Researcher: The target is a ketopantoate reductase family protein from Bacillota, possibly just one domain of it.

Target sequence: MRILIYGAGVIGSLYAVLLKEAGYDTTIYARGHRLEALQNQGLLYKKNNIIKKVDIKVIDYLQDNDIYDFIFSLSL

Starting antibody Fv, numbered sequentially along each chain: VH: QVQLKESGPGLVQPSQTLSLTCTVSGFSLTRYMVNWVRQATGRGLEWMGGVLPLGPKSYNSALKSRLTITRDTSKSQVFLKMHSLQSEDTATYYCARDLFTFDSGGFGLDAWGQGTTVTVSS VL: DIQMTQSPASLSASLGETVTIECRASEDIFNLLAWYQQKPGKSPQLLIYNADNLETGVPSRFSGSGSGTQYSLKINSLQSEDVASYFCQHALFLPSTFGGGTKLELK

Modelled complex:
């Protein structure tokens, strides 16, 4: 099951964490400063006042003819 | 003026392959997502699949084994091909633009074609 | 998949009345919901996106509200041109699903 998170706002980041930790093949498409932050520091989130890092695929390009089972538009 | 127009055969035989074309104008397929939606007479709307501005696709899970969506961005066309037609595939087929952009949240079909009616005989 | 349940399936109302159409999602969709109007013999048209934002050109007598799993479309002061079918659609992710629709008629 291939999942694309189109943008990495607050809700998109939450879904990326939940889906990756559930074992799904999850990829974030990001641009600009958010892309740089993800590439340099990974996806960071707080659980029980502890900052954790999720190792997640981040891409800055999308390929024609790629098929995803789910695509989330969560750049909010 | 954003416009979308569906074209293709009106009548097809069972087990044949449906081929439809959506021709768009007033916007670029490299900036806006296009979706296919169908509606059986007197029935609800069924989302079939879509192609994002940069090329990725998603399909309705019930249709994906026989459905292919492709596009030619230089001709401003999106194509639908669906194999193994049956009578329950009789419907009006729409293509629609999505208001989705990278900086907006969510999806929404803000411009629709007039639709093309496909009848699968017998 | 997220299932969208619309109610009522059909409804009759008089000119000038206020009507409300409900849409329930099987899980939280975070206000990522669209409403469509389809007049007889015509293509659907977007009325509302993100639960409560009116699309350009939509009369202000239409409004959307809700959160979580429960959403509503409200038509104040019903007009004859509002005779149509109305559909909700979750907009959280693709694949997307529509509600079953509500057919609005004049009394």
């Amino acid at each position: 099951m291939r999942i694309l998170i189109y943008g990495a706002g607050v809700i998109g980041s939450l879904y990326a964490v939940l889906l990756k930790e559930a074992g799904y093949d999850t990829t974030i498409y990001a641009r600009g400063h958010r892309l740089e932050a993800l590439q340099n520091q990974g996806l960071l989130y707080k659980k029980n006042n502890i900052i954790k890092k999720v190792d997640i695929k981040v891409i800055d390009y999308l390929q024609d003819n790629d098929i995803y089972d789910f695509i989330f538009s969560l750049s909010l | 003026q954003v416009q979308l127009k569906e074209s293709g055969p009106g009548l097809v035989q069972p087990s044949q392959t449906l081929s439809l074309t959506c021709t768009v104008s007033g916007f670029s397929l490299t900036r806006y997502m296009v979706n296919w939606v169908r509606q059986a007479t007197g029935r609800g709307l069924e989302w079939m699949g879509g192609v994002l501005p940069l090329g990725p696709k998603s399909y309705n899970s019930a249709l994906k084994s026989r459905l292919t969506i492709t596009r030619d961005t230089s001709k401003s066309q999106v194509f639908l091909k669906m194999h193994s037609l049956q009578s329950e595939d009789t419907a009006t087929y729409y293509c629609a633009r999505d208001l989705f952009t990278f900086d907006s949240g969510g999806f929404g079909l803000d411009a629709w074609g007039q639709g093309t009616t496909v009848t699968v005989s017998s | 998949d997220i299932q969208m349940t619309q109610s009522p399936a059909s409804l009759s109302a008089s000119l000038g009345e206020t009507v409300t159409i409900e849409c329930r999602a099987s899980e939280d969709i975070f206000n990522l919901l669209a409403w469509y109007q389809q007049k007889p013999g015509k293509s659907p048209q977007l009325l509302i996106y993100n639960a409560d934002n009116l699309e350009t050109g939509v009369p202000s007598r239409f409004s959307g509200s809700g959160s979580g799993t429960q959403y509503s479309l409200k038509i104040n002061s019903l007009q004859s041109e509002d005779v149509a079918s109305y559909f909700c659609q979750h907009a959280l992710f693709l694949p997307s699903t529509f509600g079953g629709g509500t057919k609005l008629e004049l009394k």

Modeller: All structures and changes in binding here are predictions, not measurements.

Researcher: What happens with heavy Leu54→Ile, heavy Pro56→Ser and light Pro95→Ser?

Modeller: The variant is predicted to bind much worse, with no reliable placement on the target. In the starting design, our reference, heavy Leu54 and Pro56 rest against target Leu62, and light Pro95 against target Phe70. Removing two prolines may loosen both loops.

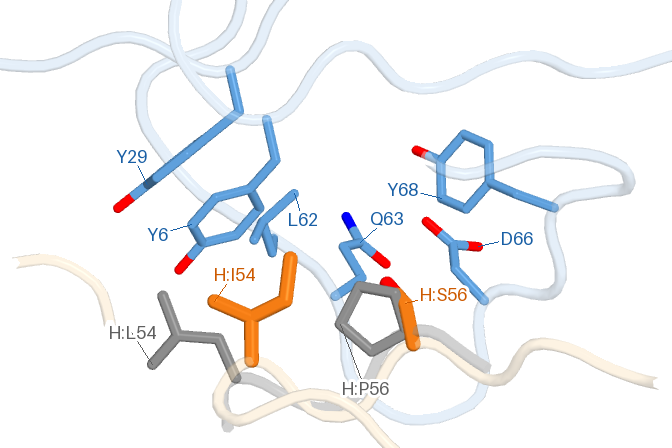
Heavy Leu54→Ile and Pro56→Ser overlaid on the reference pose near target Leu62 and Tyr68, with old side chains gray, new ones orange and target residues blue. Throughout, dashed lines are the polar contacts of just the one model drawn; some don't hold up in repeat predictions, and the text doesn't count them.

Researcher: And heavy Tyr59→Trp, Phe100→Tyr and Gly105→Arg?

Modeller: The modelled interface deteriorates. Both new rings keep the old partners, target Ile67 for Trp59 and target Tyr6 and Ser73 for Tyr100, while Arg105 finds no lasting contact. Heavy Leu54 gains target Tyr6 and heavy Lys57 stops packing against target Asn65, but no clear cause emerges.

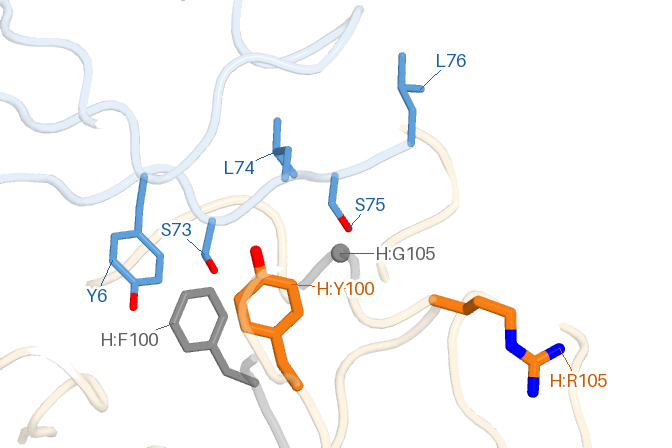
Heavy Phe100→Tyr and Gly105→Arg with target Tyr6, Ser73 and Ser75.

Researcher: What about heavy Ser58→Trp with Tyr59→Met?

Modeller: That pair is computed to be strongly unfavorable, and its pose is uncertain. Heavy Ser58 normally hydrogen-bonds to the backbone of target Tyr68 and lies against target Ile71. Tryptophan cannot copy that short hydroxyl bond and may not fit, while methionine removes the ring beside target Ile67.

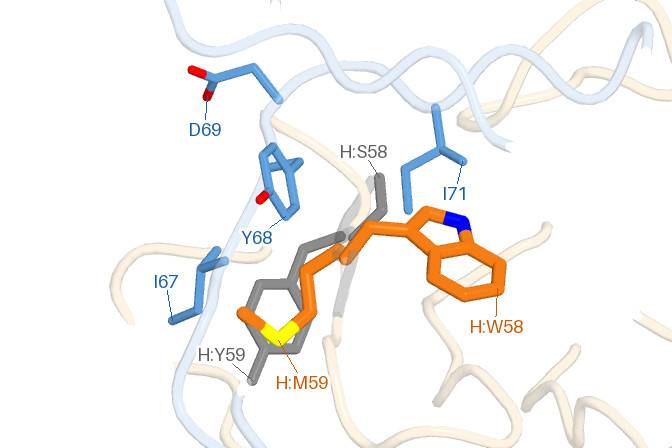
Heavy Ser58→Trp and Tyr59→Met with target Ile67, Tyr68 and Ile71.

Researcher: Suppose the edits are heavy Pro56→Lys, Ser58→Leu and Phe107→Leu?

Modeller: Predicted binding is much worse, without a dependable pose. Lysine puts a charge where proline meets target Leu62 and Tyr68, and Leu58 has no hydroxyl for the target backbone. Either could matter, as could losing the heavy Phe107 ring beside target Ser73.

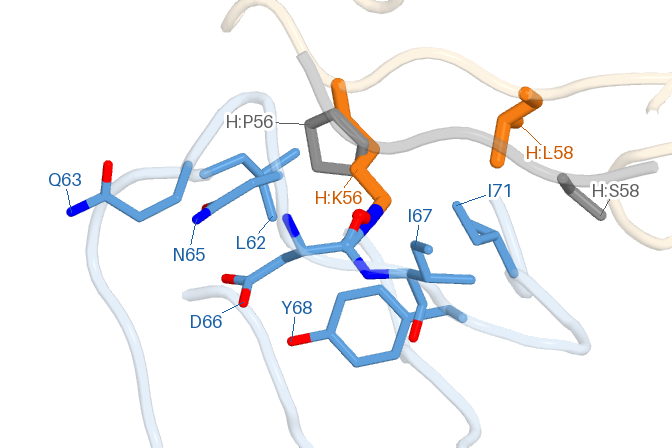
Heavy Pro56→Lys and Ser58→Leu with target Leu62, Tyr68 and Ile71.

Researcher: How do heavy Phe102→Tyr and Phe107→Lys fare?

Modeller: The modelled interface improves, and this becomes the reference. In CDR-H3, Tyr102 keeps the old contacts with target Tyr6, Gly7, Tyr29 and Arg31, adding Ala30 and a hydrogen bond to the Arg31 backbone. Lys107 gives up steady contact with target Ser73. The visible gains are at 102, but either edit could be responsible.

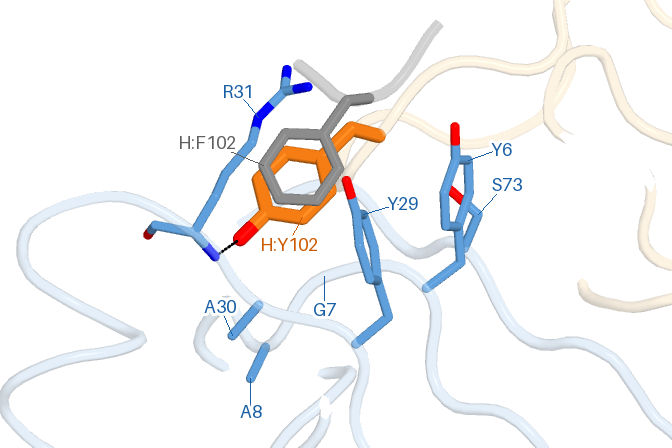
Heavy Phe102→Tyr with target Tyr6, Tyr29, Ala30 and Arg31.

Researcher: What of heavy Tyr102→Asp with light Leu92→Tyr and Leu94→Phe?

Modeller: The modelled interface deteriorates sharply. Heavy Asp102 retains only target Tyr6, suggesting that a small carboxylate cannot replace a broad ring. Light Tyr92 adds target Phe72 and a hydrogen bond to target Tyr15. Light Phe94 keeps its backbone bond to target Ile71 but loses the packing there.

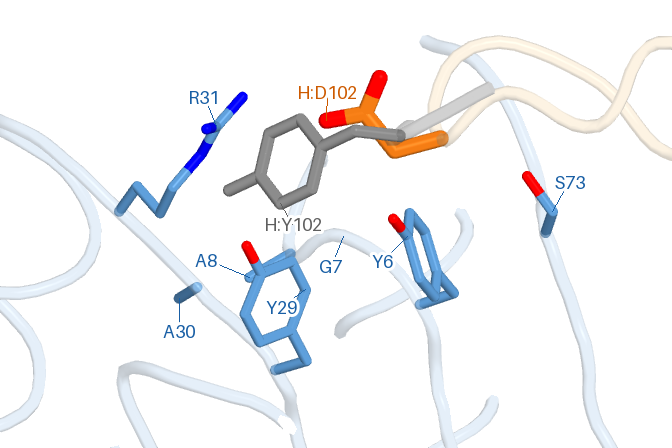
Heavy Tyr102→Asp with target Tyr6, Tyr29 and Arg31.

Researcher: And heavy Tyr102→Trp with light Phe30→Leu and Phe93→Ala?

Modeller: This is predicted to bind far worse, with no trustworthy pose. Alanine strips away the ring that lies against target Phe70 and Phe72, and tryptophan may be too large for the site at 102. Light Phe30's contacts with target Ile11 and Tyr15 are also at stake, so the cause stays open.

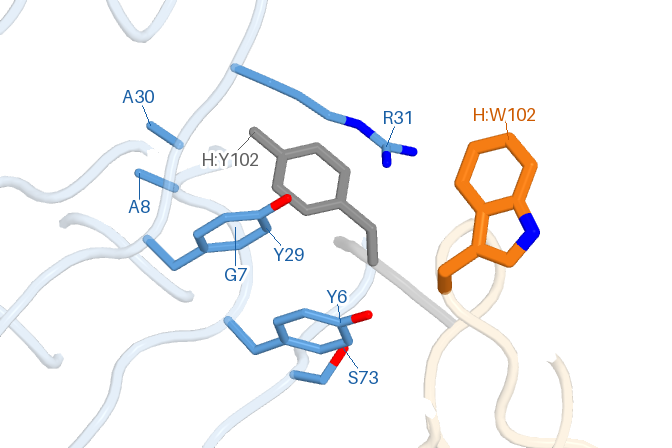
Heavy Tyr102→Trp overlaid on the reference pose near target Tyr6, Tyr29 and Arg31.

Researcher: What does a step with heavy Pro56→Leu, heavy Tyr102→Gln and light Leu32→Glu give?

Modeller: It is computed to be unfavorable. Heavy Gln102 hydrogen-bonds to target Tyr29 but loses the ring's other partners. Heavy Leu56 reaches more of the target, and light Glu32 bonds to target Ser75. However, heavy Gly55 and Lys57 lose backbone bonds to target Asn65 and Asp66, which may outweigh those gains.

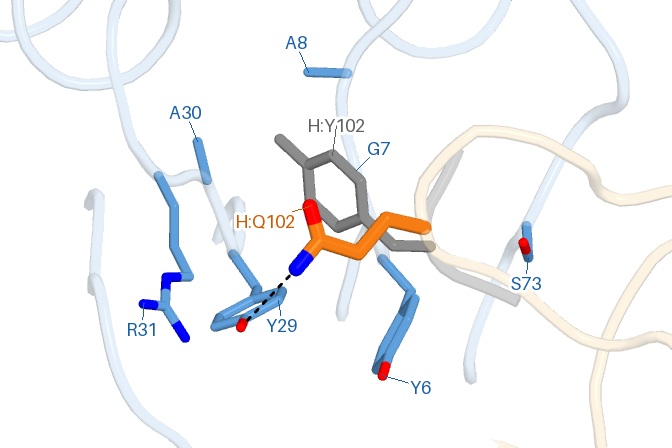
Heavy Tyr102→Gln with target Tyr6, Tyr29 and Arg31.

Researcher: And heavy Pro56→Leu alongside heavy Asp103→Glu and light Leu32→Phe?

Modeller: The design is predicted to bind worse. Light Phe32 settles against target Leu74, and heavy 103 still only grazes target Ser75. Heavy Leu56 trades target Leu62 for Asp66 and Ile71, and the same two backbone bonds disappear. That repetition suggests proline shapes CDR-H2 for pairing with the target loop.

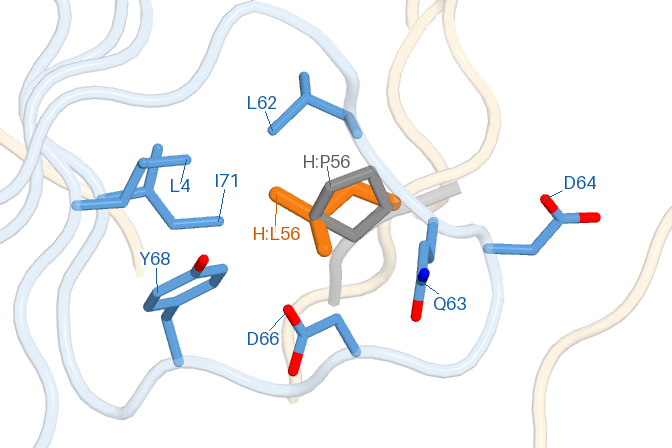
Heavy Pro56→Leu with target Leu62, Asp66, Tyr68 and Ile71.

Researcher: How about heavy Ser58→Arg with light Leu92→Met and Phe93→Leu?

Modeller: These are computed to be highly unfavorable, leaving the pose unresolved. In the reference, heavy Ser58 bonds to the backbone of target Tyr68 and Asp69, where arginine is probably too long. The light edits alter the packing against target Leu74 and remove the ring facing target Phe70 and Phe72.

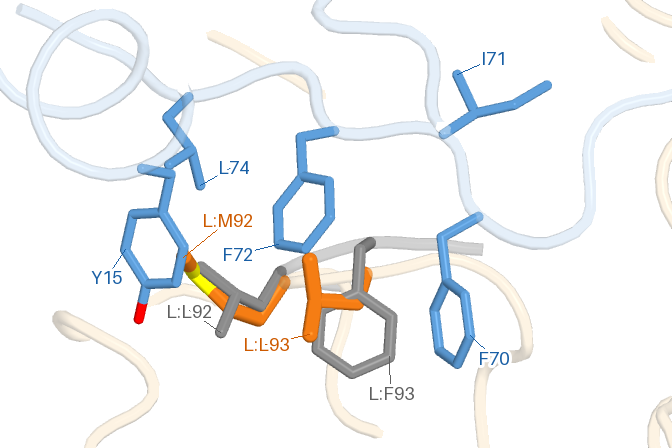
Light Phe93→Leu and Leu92→Met overlaid on the reference pose near target Phe70, Phe72 and Leu74.

Researcher: What follows from heavy Leu54→Ser, Ser58→Tyr and Ser104→Leu?

Modeller: A large deterioration of the modelled interface. Ser54 keeps target Leu62 but loses Tyr29, while Leu104 remains marginal. Tyr58 still meets target Ile71, yet both hydrogen bonds to the target backbone vanish, as does heavy Gly55's bond to target Asn65. Bulk at 58 may push the loop away.

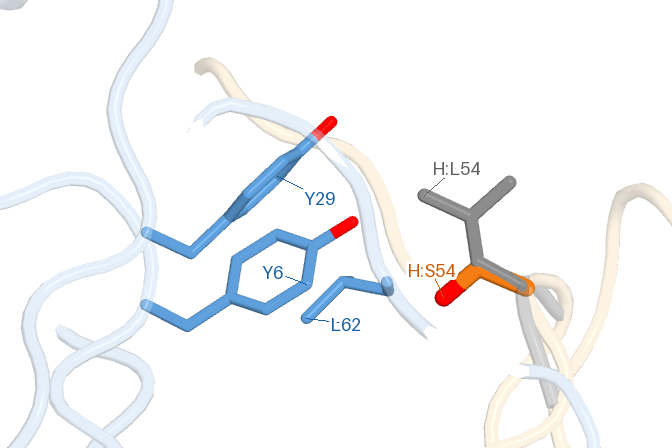
Heavy Leu54→Ser with target Tyr6, Tyr29 and Leu62.

Researcher: And heavy Leu54→Gln with light Phe30→Leu and Leu32→Asp?

Modeller: This is predicted to bind better, and all three carry into the new reference. Heavy Gln54 keeps target Leu62 and exchanges target Tyr29 for packing and a hydrogen bond with target Tyr6. Glutamine plausibly suits this spot by combining reach with a polar tip. Light Leu30 shifts from target Ile11 and Tyr15 to Leu74, and light Asp32 makes little contact. No edit's share is isolated.

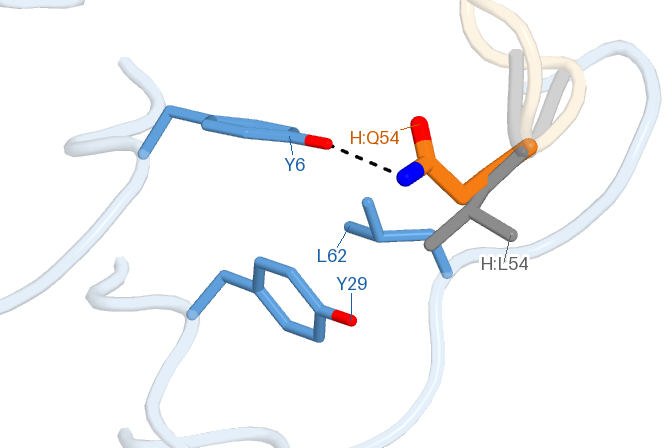
Heavy Leu54→Gln with target Tyr6, Tyr29 and Leu62.

Researcher: What about heavy Tyr59→Leu and light Leu92→Ile?

Modeller: The pair is computed to be very unfavorable. Heavy Leu59 lets go of target Ile67. Light Ile92 meets target Leu74 in place of Phe72 and loses a backbone bond to target Ser73, perhaps because branching near the backbone changes how CDR-L3 lies.

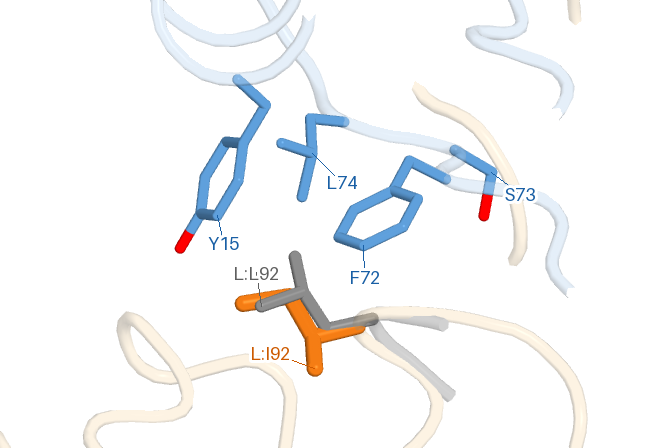
Light Leu92→Ile with target Phe72, Ser73 and Leu74.

Researcher: And heavy Tyr102→Phe with light Leu94→Ile?

Modeller: Predicted binding is essentially unchanged, so the reference stays. Heavy Phe102 loses the bond to target Arg31 but keeps the packing and adds target Tyr6, suggesting the ring matters more than its hydroxyl. Light Ile94 preserves both the packing and the backbone bond with target Ile71.

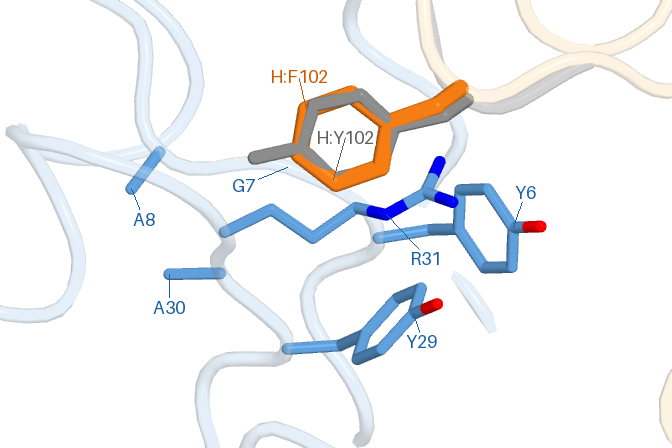
Heavy Tyr102→Phe with target Tyr6, Tyr29 and Arg31.

Researcher: How do heavy Ser104→Thr, light Phe93→Tyr and light Leu94→Tyr turn out?

Modeller: The modelled interface improves, making this the reference. Light Tyr93 still lies against target Phe70 and Phe72, and light Tyr94 keeps the packing and backbone bond with target Ile71. Heavy Thr104 actually loses a backbone bond to target Ser75, so the contacts do not explain the gain.

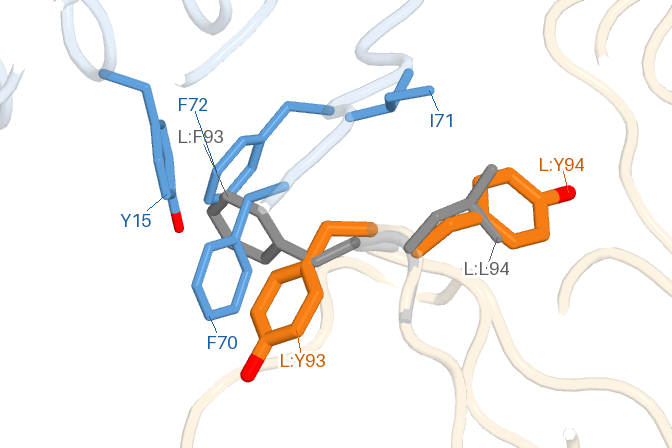
Light Phe93→Tyr and Leu94→Tyr with target Phe70, Ile71 and Phe72.

Researcher: What comes of heavy Gln54→Leu with light Asp32→Glu and Leu92→Val?

Modeller: The variant is predicted to bind much worse. Heavy Leu54 forfeits the bond to target Tyr6, and the shorter light Val92 only brushes target Leu74. Heavy Gly55 and Ser58 also lose their bonds to the target backbone. New bonds from light Glu32 to target Ser75 and heavy Lys107 to target Ser73 apparently cannot compensate.

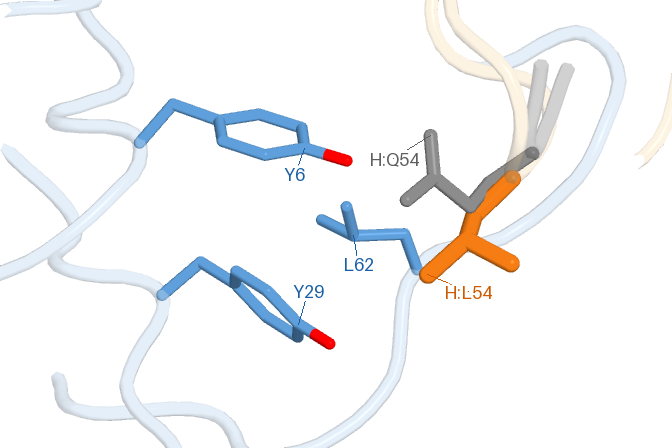
Heavy Gln54→Leu with target Tyr6, Tyr29 and Leu62.

Researcher: And heavy Gly55→Thr, heavy Asp103→Tyr and light Pro95→Tyr?

Modeller: They are computed to be strongly unfavorable, with no convincing pose. Heavy Asp103 has no lasting contact to lose, but heavy Gly55 pairs with the backbone of target Asn65, and light Pro95 meets target Phe70. Replacing glycine and proline could reshape both loops.

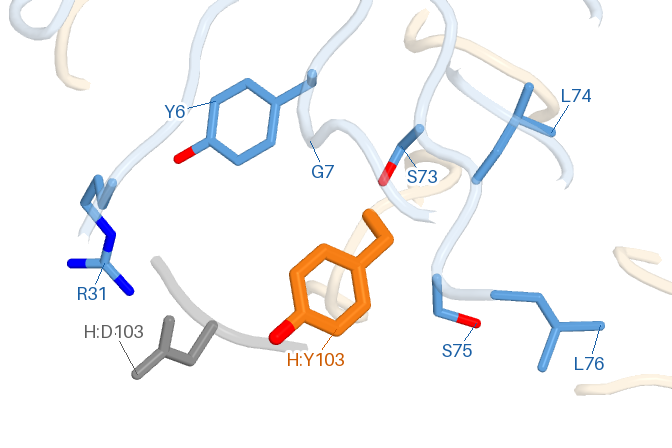
Heavy Asp103→Tyr overlaid on the reference pose near target Arg31, Ser73 and Ser75.

Researcher: What about heavy Gln54→Tyr with Gly55→His?

Modeller: The modelled interface deteriorates greatly, and no pose can be trusted. Tyrosine may crowd the space glutamine fills between target Tyr6 and Leu62. Histidine may disfavor a turn that glycine allows beside target Asn65.

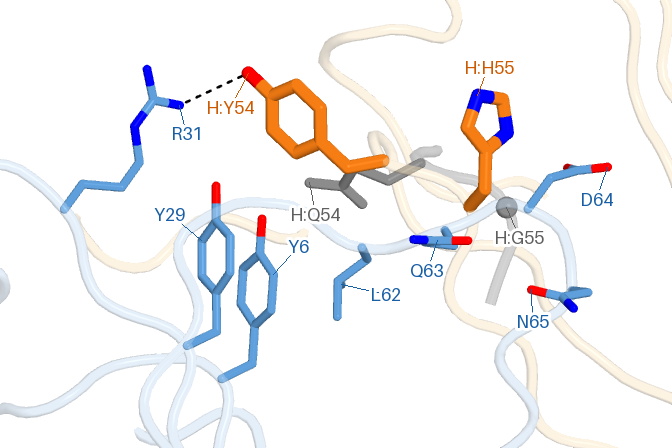
Heavy Gln54→Tyr and Gly55→His with target Tyr6, Leu62 and Asn65.

Researcher: Which design is best overall?

Modeller: The one carrying heavy Leu54→Gln, Phe102→Tyr, Ser104→Thr and Phe107→Lys, with light Phe30→Leu, Leu32→Asp, Phe93→Tyr and Leu94→Tyr. It is predicted to bind far better than the start, with moderate confidence in its interface.

Its sequence: VH: QVQLKESGPGLVQPSQTLSLTCTVSGFSLTRYMVNWVRQATGRGLEWMGGVLPQGPKSYNSALKSRLTITRDTSKSQVFLKMHSLQSEDTATYYCARDLFTYDTGGKGLDAWGQGTTVTVSS VL: DIQMTQSPASLSASLGETVTIECRASEDILNDLAWYQQKPGKSPQLLIYNADNLETGVPSRFSGSGSGTQYSLKINSLQSEDVASYFCQHALYYPSTFGGGTKLELK

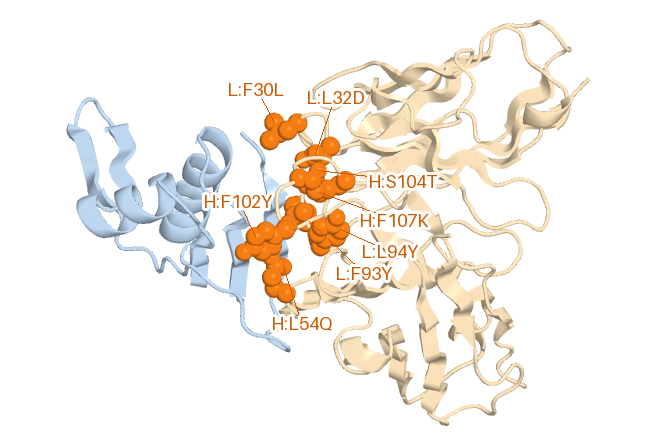
The whole final complex, with the target pale blue, the binder pale orange and side chains differing from the start as orange spheres.

Researcher: What does this target want from a binder?

Modeller: The predictions favor a CDR-H2 that follows the target backbone from Asn65 to Tyr68, with glycine at heavy 55, proline at 56, backbone pairing from Lys57, a small hydroxyl at 58 and tyrosine at 59 against target Ile67. Heavy Lys64 and Arg71, never varied, form salt bridges with target Asp69 and Asp64.

Around target Tyr6, they favor heavy Leu52, Phe100 and a hydrogen-bonding glutamine at 54. Heavy 102 suits phenylalanine or tyrosine, though it retains only target Arg31 in the final model. Along the target strand from Phe70 to Leu74, they favor leucine at light 92, an aromatic ring at 93, a backbone bond to target Ile71 from 94 and proline at 95.

Because the edits all come in groups, the cautions are inferences: avoid enlarging heavy 58, replacing that glycine or those prolines, removing the rings at heavy 59, heavy 102 or light 93, and trading CDR-H2's backbone bonds for extra side-chain contacts.